How does an antibody grip a mostly helical surface where greasy leucine, methionine and phenylalanine side chains lie among charged groups? It has to cover the former without stranding the latter away from water. Our target is a phage tail assembly chaperone from Pseudomonadota.

Target sequence: MTNVTITPSEQIIKAATKELVVDDALGRKITLRKPSPLANLDFAKAAGGSELNMLYLAEVAHLKFVCAIDGEPVPTPASEAQLRALYQRLGEEGNEAAQRGVAASFINVATSESELKNS

Starting antibody Fv: VH: QVQLVESGGGVVRPGRSLRLSCAASGFTFSEYDMNWVRQAPGKGLEWVAYIMQGELFPYYRDSVKGRFTISRDDSKNTLYLQMNSLRTEDTAVYYCAREDLRRENGKLTLHGLDVWGLGTTVTVSS VL: DIVMTQSPLSLSVTPGEPASISCRSSQSLLYNGDQNLLDWYLQKPGHSPQLLIYLASDRFSGVPDRFSGSGSGTEYTLKISRVEAEDVGVYYCMQGLRVRSTFGQGTKLEIK

Predicted structure:
């Protein structure tokens, strides 16, 4: 069972802006958003480019979606140093919450579209 | 029963396009990373492309980058490979393969390409 | 890309005898000091590849215990303690360290 609680007004705002806010176990609010094409390119380079490790990618992929912590803007990491700094700043609690939020909001979930077409 | 079945192969001339499909059944397709792997006649296995769950992070071998596009439609439990500007060296049997990545007690482990499709044959000849 | 080199490329074995296949990588496959990201696959004649060993030494579900994997870093070995007729096919090692995976050339195992 997830520890994320989303109020109805947060769900509406999320839908309109394509942002998700999750709470971590330390009570911080982590805002997630789909990165721009340029930010996504910069992140791929920061994560190792053509030498990107599979497990490393799986462990840090959520970081490109982090755009704010407690309302303070966070730029998408564009270097390995920035990527590692954000990972450390989030810590165990922040990384876990962001990973959950990315999985819940930015992974393609097919069920609702199929149901709408068949109803 | 966990299964992957490819389709869409055929015989085409160089410069043409084909779209391969890989139909998944017996497991929650959206939870898995997916790969295309090919095998030229009489040759070994060659990785072609990868896509993360959620349609994230498509990666390609250099020889197909810019010509091939991997994609997935989780609502149809289907992986795709759009192959444009086909060349004779693209002639191969194409397999889709499921990647088993697990997180247990916070630790990620990679358990290999545990499910393979039956393969679909692409022949590019003049 | 990480180059994977197998030896031998062909192996002819009397039934009941052991077999050994080597795989060397151009770079260490050890991730985070604790996972050697090396898989072994078997492709039987006319069939798709199947996973035998992952993480260098872990047997995939249903793989007989006569198959064992070992190695670390840049050198890996697949051993079959007693070759049986159904073991015929081509064996591939693969590195899973990088998203851009690479296979060895394959080792064809035949019965003498």
């Amino acid at each position: 069972m997830t520890n994320v609680t989303i109020t109805p007004s947060e769900q509406i705002i999320k839908a309109a802006t394509k942002e998700l806010v999750v709470d971590d176990a330390l009570g911080r609010k982590i805002t997630l958003r789909k990165p721009s094409p340029l930010a996504n390119l910069d992140f791929a380079k920061a994560a190792g480019g053509s030498e990107l490790n599979m497990l490393y990618l799986a462990e840090v992929a959520h970081l490109k979606f982090v755009c704010a912590i407690d309302g303070e803007p966070v730029p998408t990491p564009a270097s390995e140093a920035q990527l590692r700094a954000l990972y450390q700043r989030l810590g165990e609690e922040g990384n876990e919450a962001a990973q959950r939020g990315v999985a819940a909001s930015f992974i393609n979930v097919a069920t609702s579209e199929s149901e709408l077409k068949n109803s | 029963q966990v299964q992957l079945v490819e389709s869409g192969g055929g015989v085409v001339r160089p410069g043409r396009s084909l779209r391969l499909s890989c139909a998944a059944s017996g497991f929650t397709f959206s939870e898995y990373d997916m790969n295309w792997v090919r095998q030229a006649p009489g040759k070994g296995l060659e990785w072609v492309a990868y896509i993360m769950q959620g349609e994230l992070f498509p990666y390609y071998r250099d020889s197909v980058k810019g010509r091939f596009t991997i994609s997935r439609d989780d609502s149809k439990n289907t992986l795709y490979l759009q192959m444009n500007s086909l060349r004779t060296e693209d002639t191969a049997v194409y397999y889709c393969a499921r990647e088993d990545l697990r997180r247990e007690n916070g630790k990620l482990t990679l358990h290999g390409l545990d499910v393979w499709g039956l393969g679909t044959t692409v022949t590019v000849s003049s | 890309d990480i180059v994977m080199t197998q030896s031998p490329l062909s192996l002819s074995v009397t039934p009941g005898e052991p077999a050994s296949i080597s795989c060397r990588s151009s770079q260490s496959l050890l991730y985070n000091g604790d996972q050697n990201l090396l898989d072994w696959y078997l492709q039987k004649p006319g069939h798709s590849p199947q996973l035998l060993i992952y993480l260098a030494s872990d047997r995939f579900s249903g793989v007989p215990d006569r198959f064992s994997g070992s190695g670390s870093g840049t050198e890996y070995t697949l051993k079959i303690s007693r070759v049986e007729a159904e073991d015929v096919g081509v064996y591939y090692c693969m590195q899973g360290l990088r998203v851009r995976s690479t296979f060895g050339q394959g080792t064809k195992l035949e019965i003498k």

Every structure and binding effect here is computed, not measured in a laboratory. Numbering is sequential along each chain. Antibody residues are marked heavy-chain or light-chain, and all others are the target's. Each variant is built on the template, the best design so far.

Problem: Would light-chain Leu37Ala and Arg100Leu leave binding unaffected?

Solution: No, predicted binding drops. Alanine loses the leucine's contact with target Leu55, and the new leucine only grazes Ser50, where arginine rested. Lost hydrophobic packing is a plausible cause, but either mutation could be responsible.

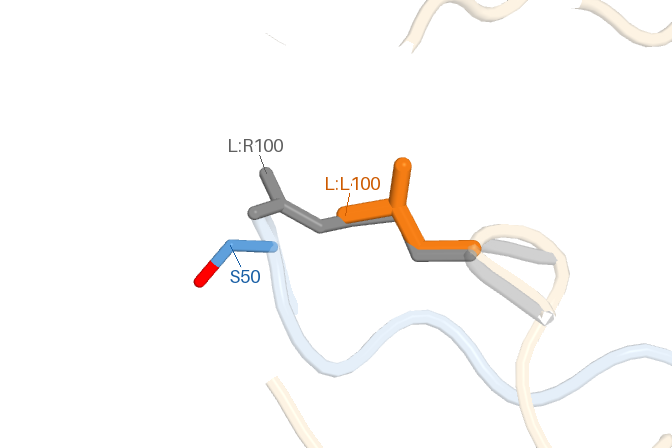
Light-chain Arg100Leu beside target Ser50, with the old side chain gray, the new one orange and target residues blue. The close-ups each come from a single predicted structure, whose polar contacts are dashed; the text follows the consensus of the predictions, so the two can differ.

Problem: Does light-chain Arg100Asn alone make a better or a worse binder?

Solution: Neither; predicted binding is comparable, and the template stays. The Ser50 contact fades and light-chain Arg98 loses its hydrogen bond to the Glu51 backbone, while heavy-chain Tyr50 gains contact with Leu57. The replaced arginine seems dispensable.

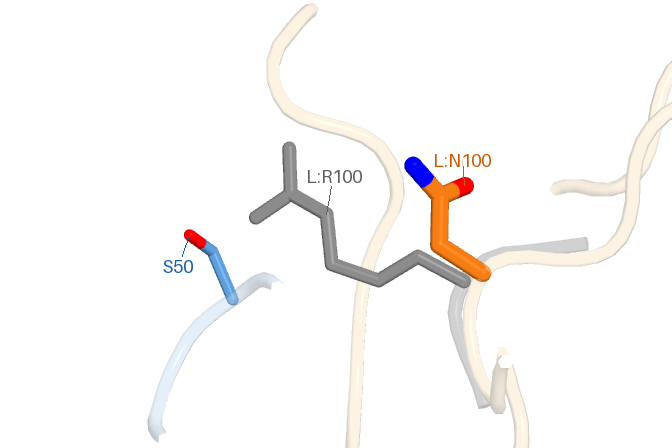
Light-chain Arg100Asn beside target Ser50.

Problem: Briefly, what do heavy-chain Met52Lys and Tyr59Leu do to binding?

Solution: Essentially nothing, by prediction, and neither is kept. Lysine retains methionine's contact with Leu57 but loses Ala61, and leucine takes over from tyrosine against Leu52. Their hydrocarbon portions may preserve enough packing.

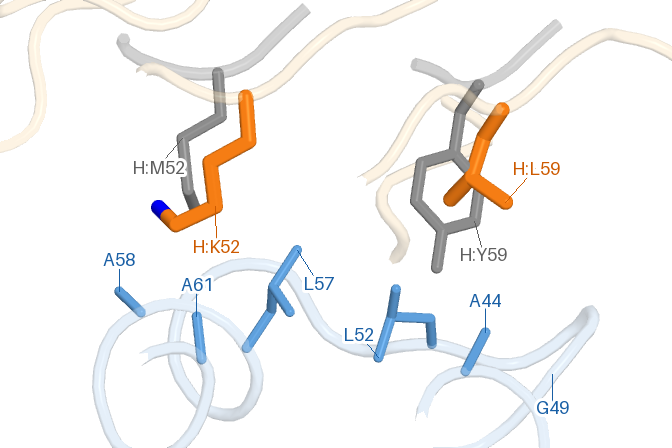
Heavy-chain Tyr59Leu and Met52Lys near target Leu52, Leu57 and Ala61.

Problem: How does affinity respond to heavy-chain Gln53Lys with light-chain Leu97Tyr?

Solution: Predicted affinity holds steady, so the template stands. Lysine gives up glutamine's contact with Ile107. The light-chain residue trades packing against Asn53 for a backbone-mediated hydrogen bond and keeps its backbone pairing with Met54.

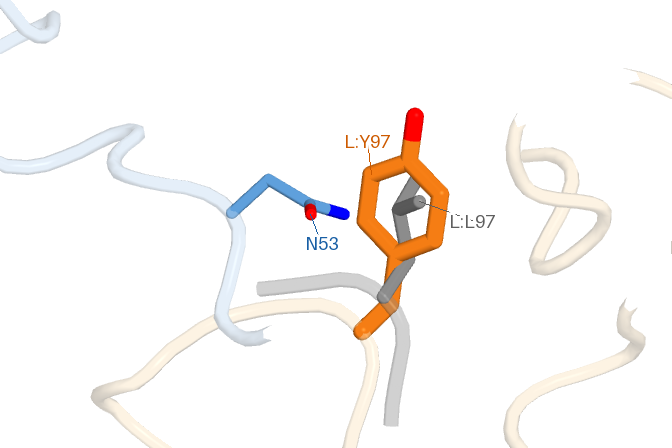
Light-chain Leu97Tyr beside target Asn53.

Problem: What does light-chain Tyr31Arg do to complex formation?

Solution: The complex is predicted to be strongly disfavoured, and the mutation is dropped. Tyrosine lies against Leu55 and Tyr56 and hydrogen-bonds to the latter's backbone. A flexible cation probably cannot do both jobs, although the variant yields no reliable structure to check.

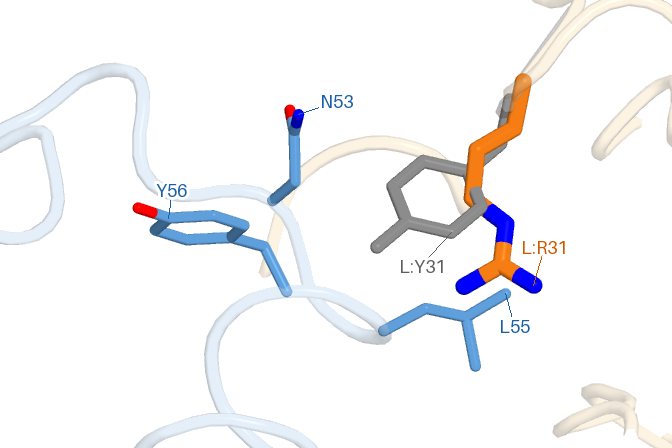
Light-chain Tyr31Arg laid onto the template's pose, with target Asn53, Leu55 and Tyr56.

Problem: Is it true that heavy-chain Leu56Gly and Leu108Arg would leave binding unchanged?

Solution: No, predicted binding falls steeply, and both are discarded. In the template, the first leucine meets Phe65 and the second Ala58 and Glu59. Glycine removes a hydrophobic side chain and arginine may crowd the helix, but without a dependable pose or separate variants we cannot divide the blame.

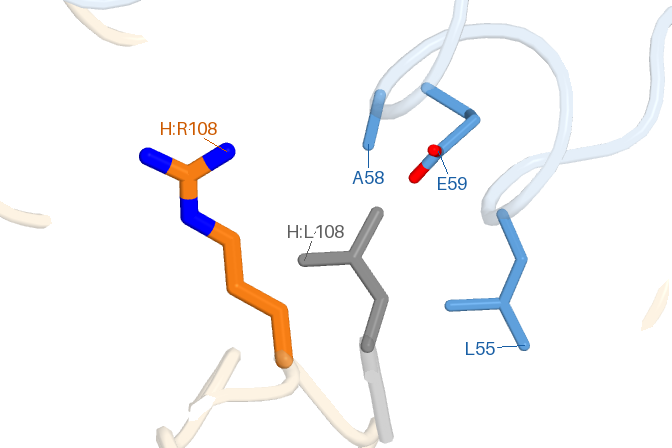
Heavy-chain Leu108Arg laid onto the template's pose, with target Leu55, Ala58 and Glu59.

Problem: Is the binder better or worse with heavy-chain Phe57Met and light-chain Val99Met?

Solution: Worse, by prediction, so neither is kept. The heavy-chain methionine keeps Leu57 and gains Ala44 but loses Phe43, Ala61 and Lys64. The light-chain methionine adds Asn53 and Leu57, yet its neighbours lose hydrogen bonds to the Glu51 and Met54 backbones. Its extra length may disturb the loop's fit.

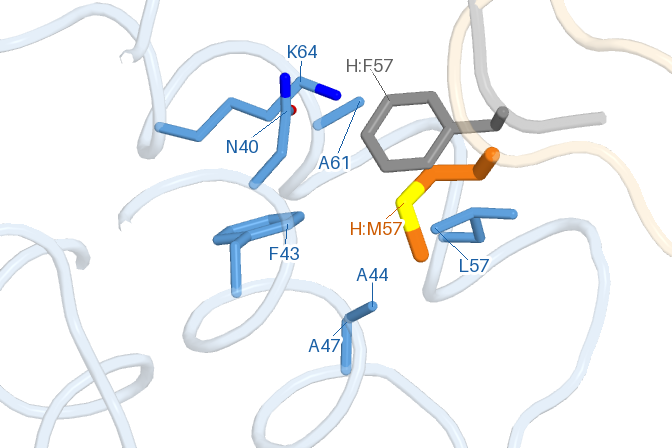
Heavy-chain Phe57Met among target Phe43, Ala44, Leu57, Ala61 and Lys64.

Problem: How do heavy-chain Tyr50Leu and Leu108Val affect binding?

Solution: Adversely, the prediction says, and the template stays. The original residues cover Met54 and the Ala58 and Glu59 pair, respectively. Smaller replacements might fall short of these partners, but the variant's pose is too uncertain to tell.

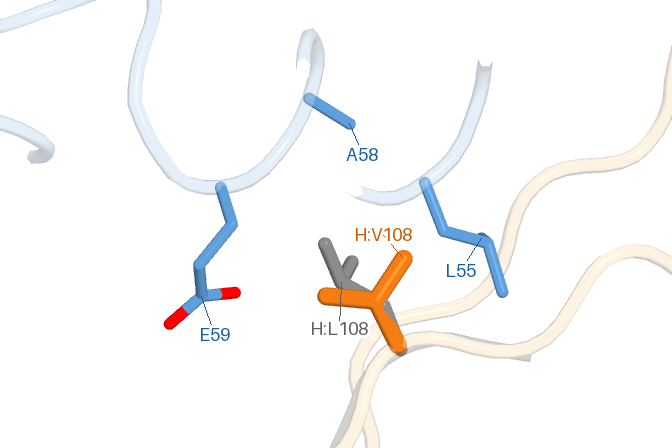
Heavy-chain Leu108Val laid onto the template's pose, with target Leu55, Ala58 and Glu59.

Problem: What happens to affinity with heavy-chain Gln53Leu and Leu110Asn?

Solution: Predicted affinity is about level, and neither is adopted. The first mutation loses the Ile107 contact, and the second exchanges Met54 for Leu55. Heavy-chain Leu101 now meets Met54, perhaps compensating.

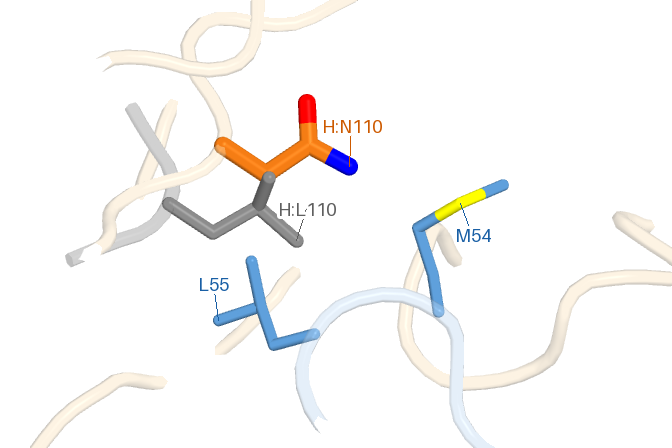
Heavy-chain Leu110Asn beside target Met54 and Leu55.

Problem: What would you expect of light-chain Leu97Tyr alone?

Solution: Complex formation is predicted to be essentially unaffected, and leucine stays. Packing against Asn53 again gives way to a hydrogen bond. The bond to Met54 joins two backbones, which may explain why either side chain serves.

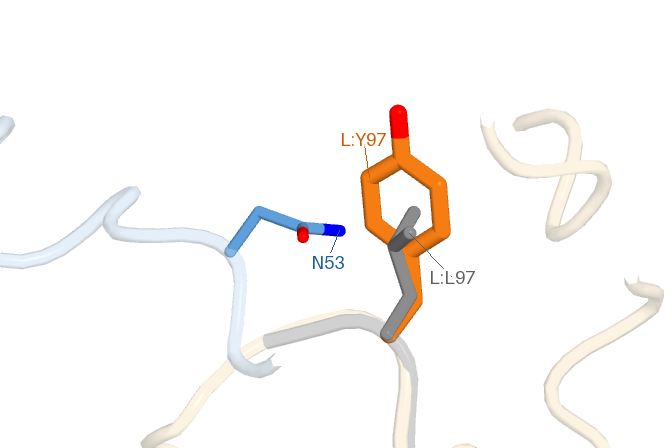
Light-chain Leu97Tyr beside target Asn53, with the template laid onto the variant's pose.

Problem: Would binding be indifferent to heavy-chain Gly54Ser and Phe57Glu?

Solution: No, predicted binding rises, and this becomes the template. Where glycine skimmed Phe106 and Ile107, serine makes a backbone-mediated hydrogen bond with Asn108. Glutamate surrenders the ring's packing and only brushes Asn40, Ala44 and Lys64. The antibody shifts, bringing heavy-chain Tyr59, Arg72 and Asp73 against target Leu57, Asn108 and Ala110, respectively. This repositioning may explain the gain, which we cannot assign to either mutation alone.

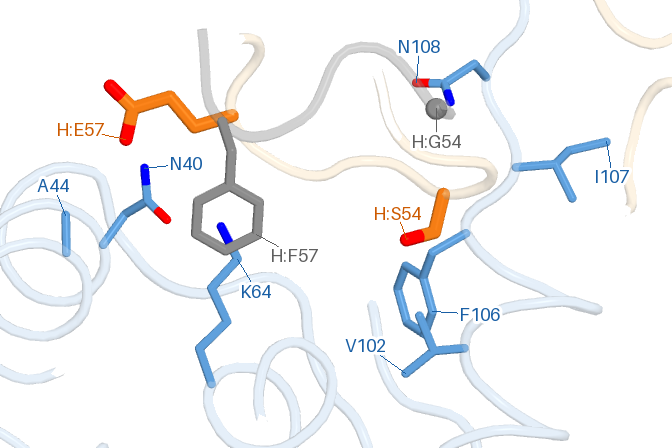
Heavy-chain Phe57Glu and Gly54Ser near target Asn40, Ala44, Lys64, Ile107 and Asn108.

Problem: Do heavy-chain Leu56Phe and Leu101Tyr make a better or a worse binder?

Solution: A worse one, as modelled, and both are set aside. Phenylalanine adds Phe65 to leucine's contacts with Ala61 and Lys64. Tyrosine presses against Met54, Leu55 and Ala58, where leucine made only glancing contact. The added contacts do not explain the decline.

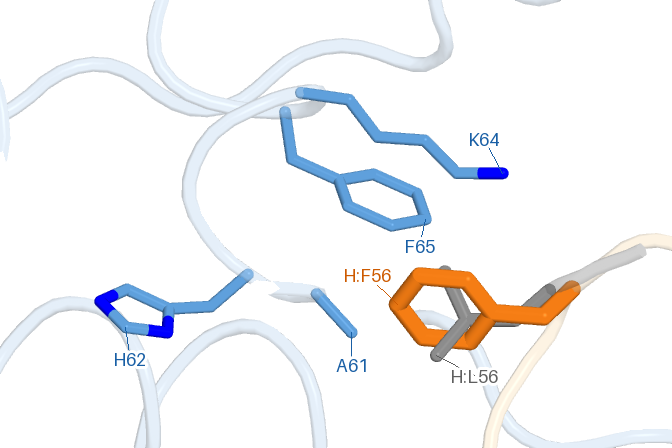
Heavy-chain Leu56Phe near target Ala61, Lys64 and Phe65.

Problem: Briefly, heavy-chain Pro58Glu and binding?

Solution: Predicted binding improves, giving a new template. Neither residue holds a contact with the target, but the pose moves. Heavy-chain Tyr50 gains Leu57, while heavy-chain Leu56 gains Val102 and swaps packing against Lys64 for a backbone hydrogen bond. Heavy-chain Glu55 loses a salt bridge to Lys34, and heavy-chain Arg72 leaves Asn108. Removing proline's constraint may let the loop settle differently.

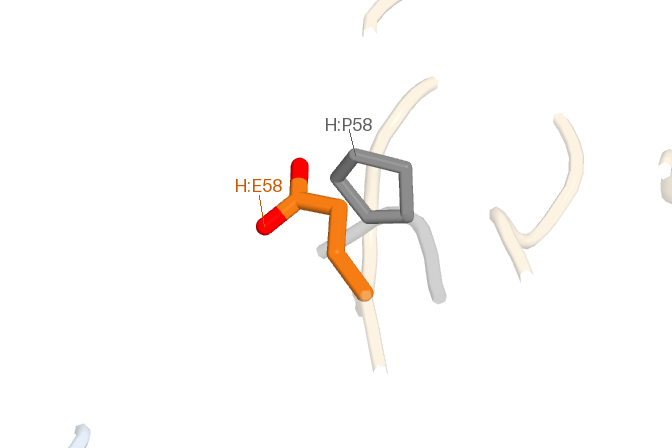
Heavy-chain Pro58Glu, with no target residue close enough to draw.

Problem: Where does affinity go with heavy-chain Glu55Ser and Leu56Met?

Solution: Predicted affinity rises, and both are carried forward. Serine, like the glutamate it replaces, has no lasting target contact. Methionine keeps Phe65, Val102 and the hydrogen bond to Lys64, and adds Ala61. Its flexibility may suit this hydrophobic patch, though removing a charge next door could also help.

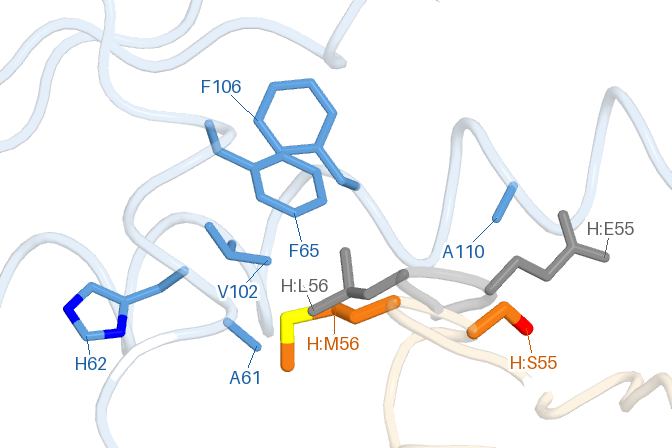
Heavy-chain Leu56Met and Glu55Ser near target Ala61, Phe65 and Val102.

Problem: How does complex formation fare with heavy-chain Tyr50Leu and Glu99Val?

Solution: It is predicted to be disfavoured, and the template stands. Leucine keeps Met54 but loses Leu57, and valine scarcely reaches Met54, which glutamate lay against. Heavy-chain Glu57 also loses contact with target Leu57. Reach may matter more here than hydrophobicity.

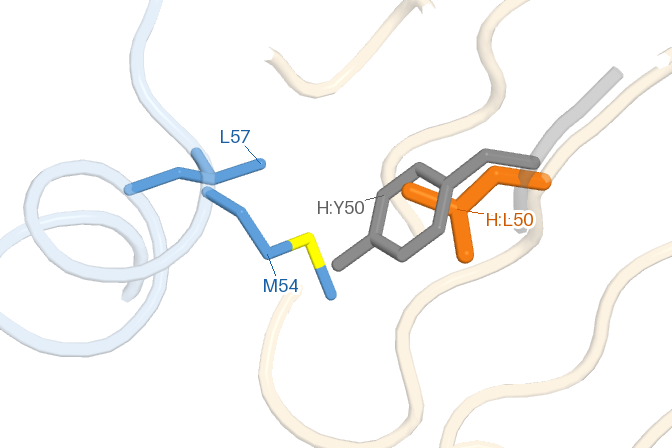
Heavy-chain Tyr50Leu beside target Met54 and Leu57.

The best design overall carries heavy-chain Gly54Ser, Glu55Ser, Leu56Met, Phe57Glu and Pro58Glu, all in CDR-H2. It is predicted to bind far better than the start, with a confidently modelled interface.

Final sequence: VH: QVQLVESGGGVVRPGRSLRLSCAASGFTFSEYDMNWVRQAPGKGLEWVAYIMQSSMEEYYRDSVKGRFTISRDDSKNTLYLQMNSLRTEDTAVYYCAREDLRRENGKLTLHGLDVWGLGTTVTVSS VL: DIVMTQSPLSLSVTPGEPASISCRSSQSLLYNGDQNLLDWYLQKPGHSPQLLIYLASDRFSGVPDRFSGSGSGTEYTLKISRVEAEDVGVYYCMQGLRVRSTFGQGTKLEIK

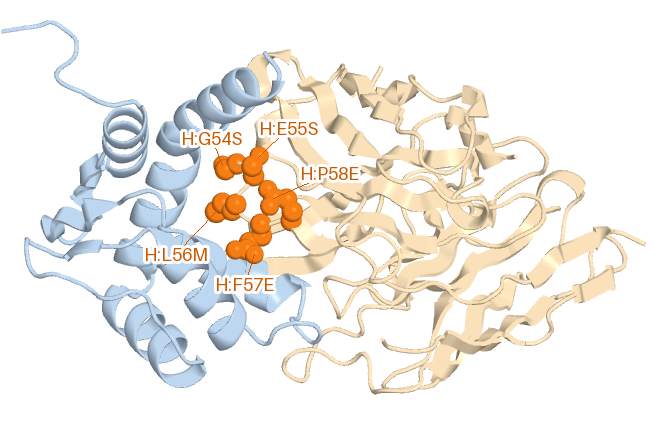
The whole final complex, with the target pale blue, the antibody pale orange and the side chains that differ from the start as orange spheres.

So what does this target want? The predictions favour hydrophobic cover for Leu52, Met54, Leu55 and Leu57, supplied by the rings of heavy-chain Tyr50 and light-chain Tyr31 and by aliphatic light-chain Leu37 and Val99. Light-chain positions 97 and 99 add backbone hydrogen bonds. Heavy-chain Leu108 covers Ala58, beside an untested salt bridge from heavy-chain Arg103 to Glu59.

In CDR-H2, they favour small polar residues at heavy-chain 54 and 55, a flexible hydrophobe at heavy-chain 56 facing Ala61, Phe65 and Val102, and glutamate over proline at heavy-chain 58. In the final model, heavy-chain Ser54 touches Ile107, and heavy-chain Glu57 lies against target Phe43 and Leu57 while forming a salt bridge with Lys64.

They argue against arginine at light-chain 31. Less certainly, because those mutations come in pairs, they discourage shrinking light-chain 37 or heavy-chain 50, 56 and 99, replacing heavy-chain Leu108, and adding bulk merely to make more contacts.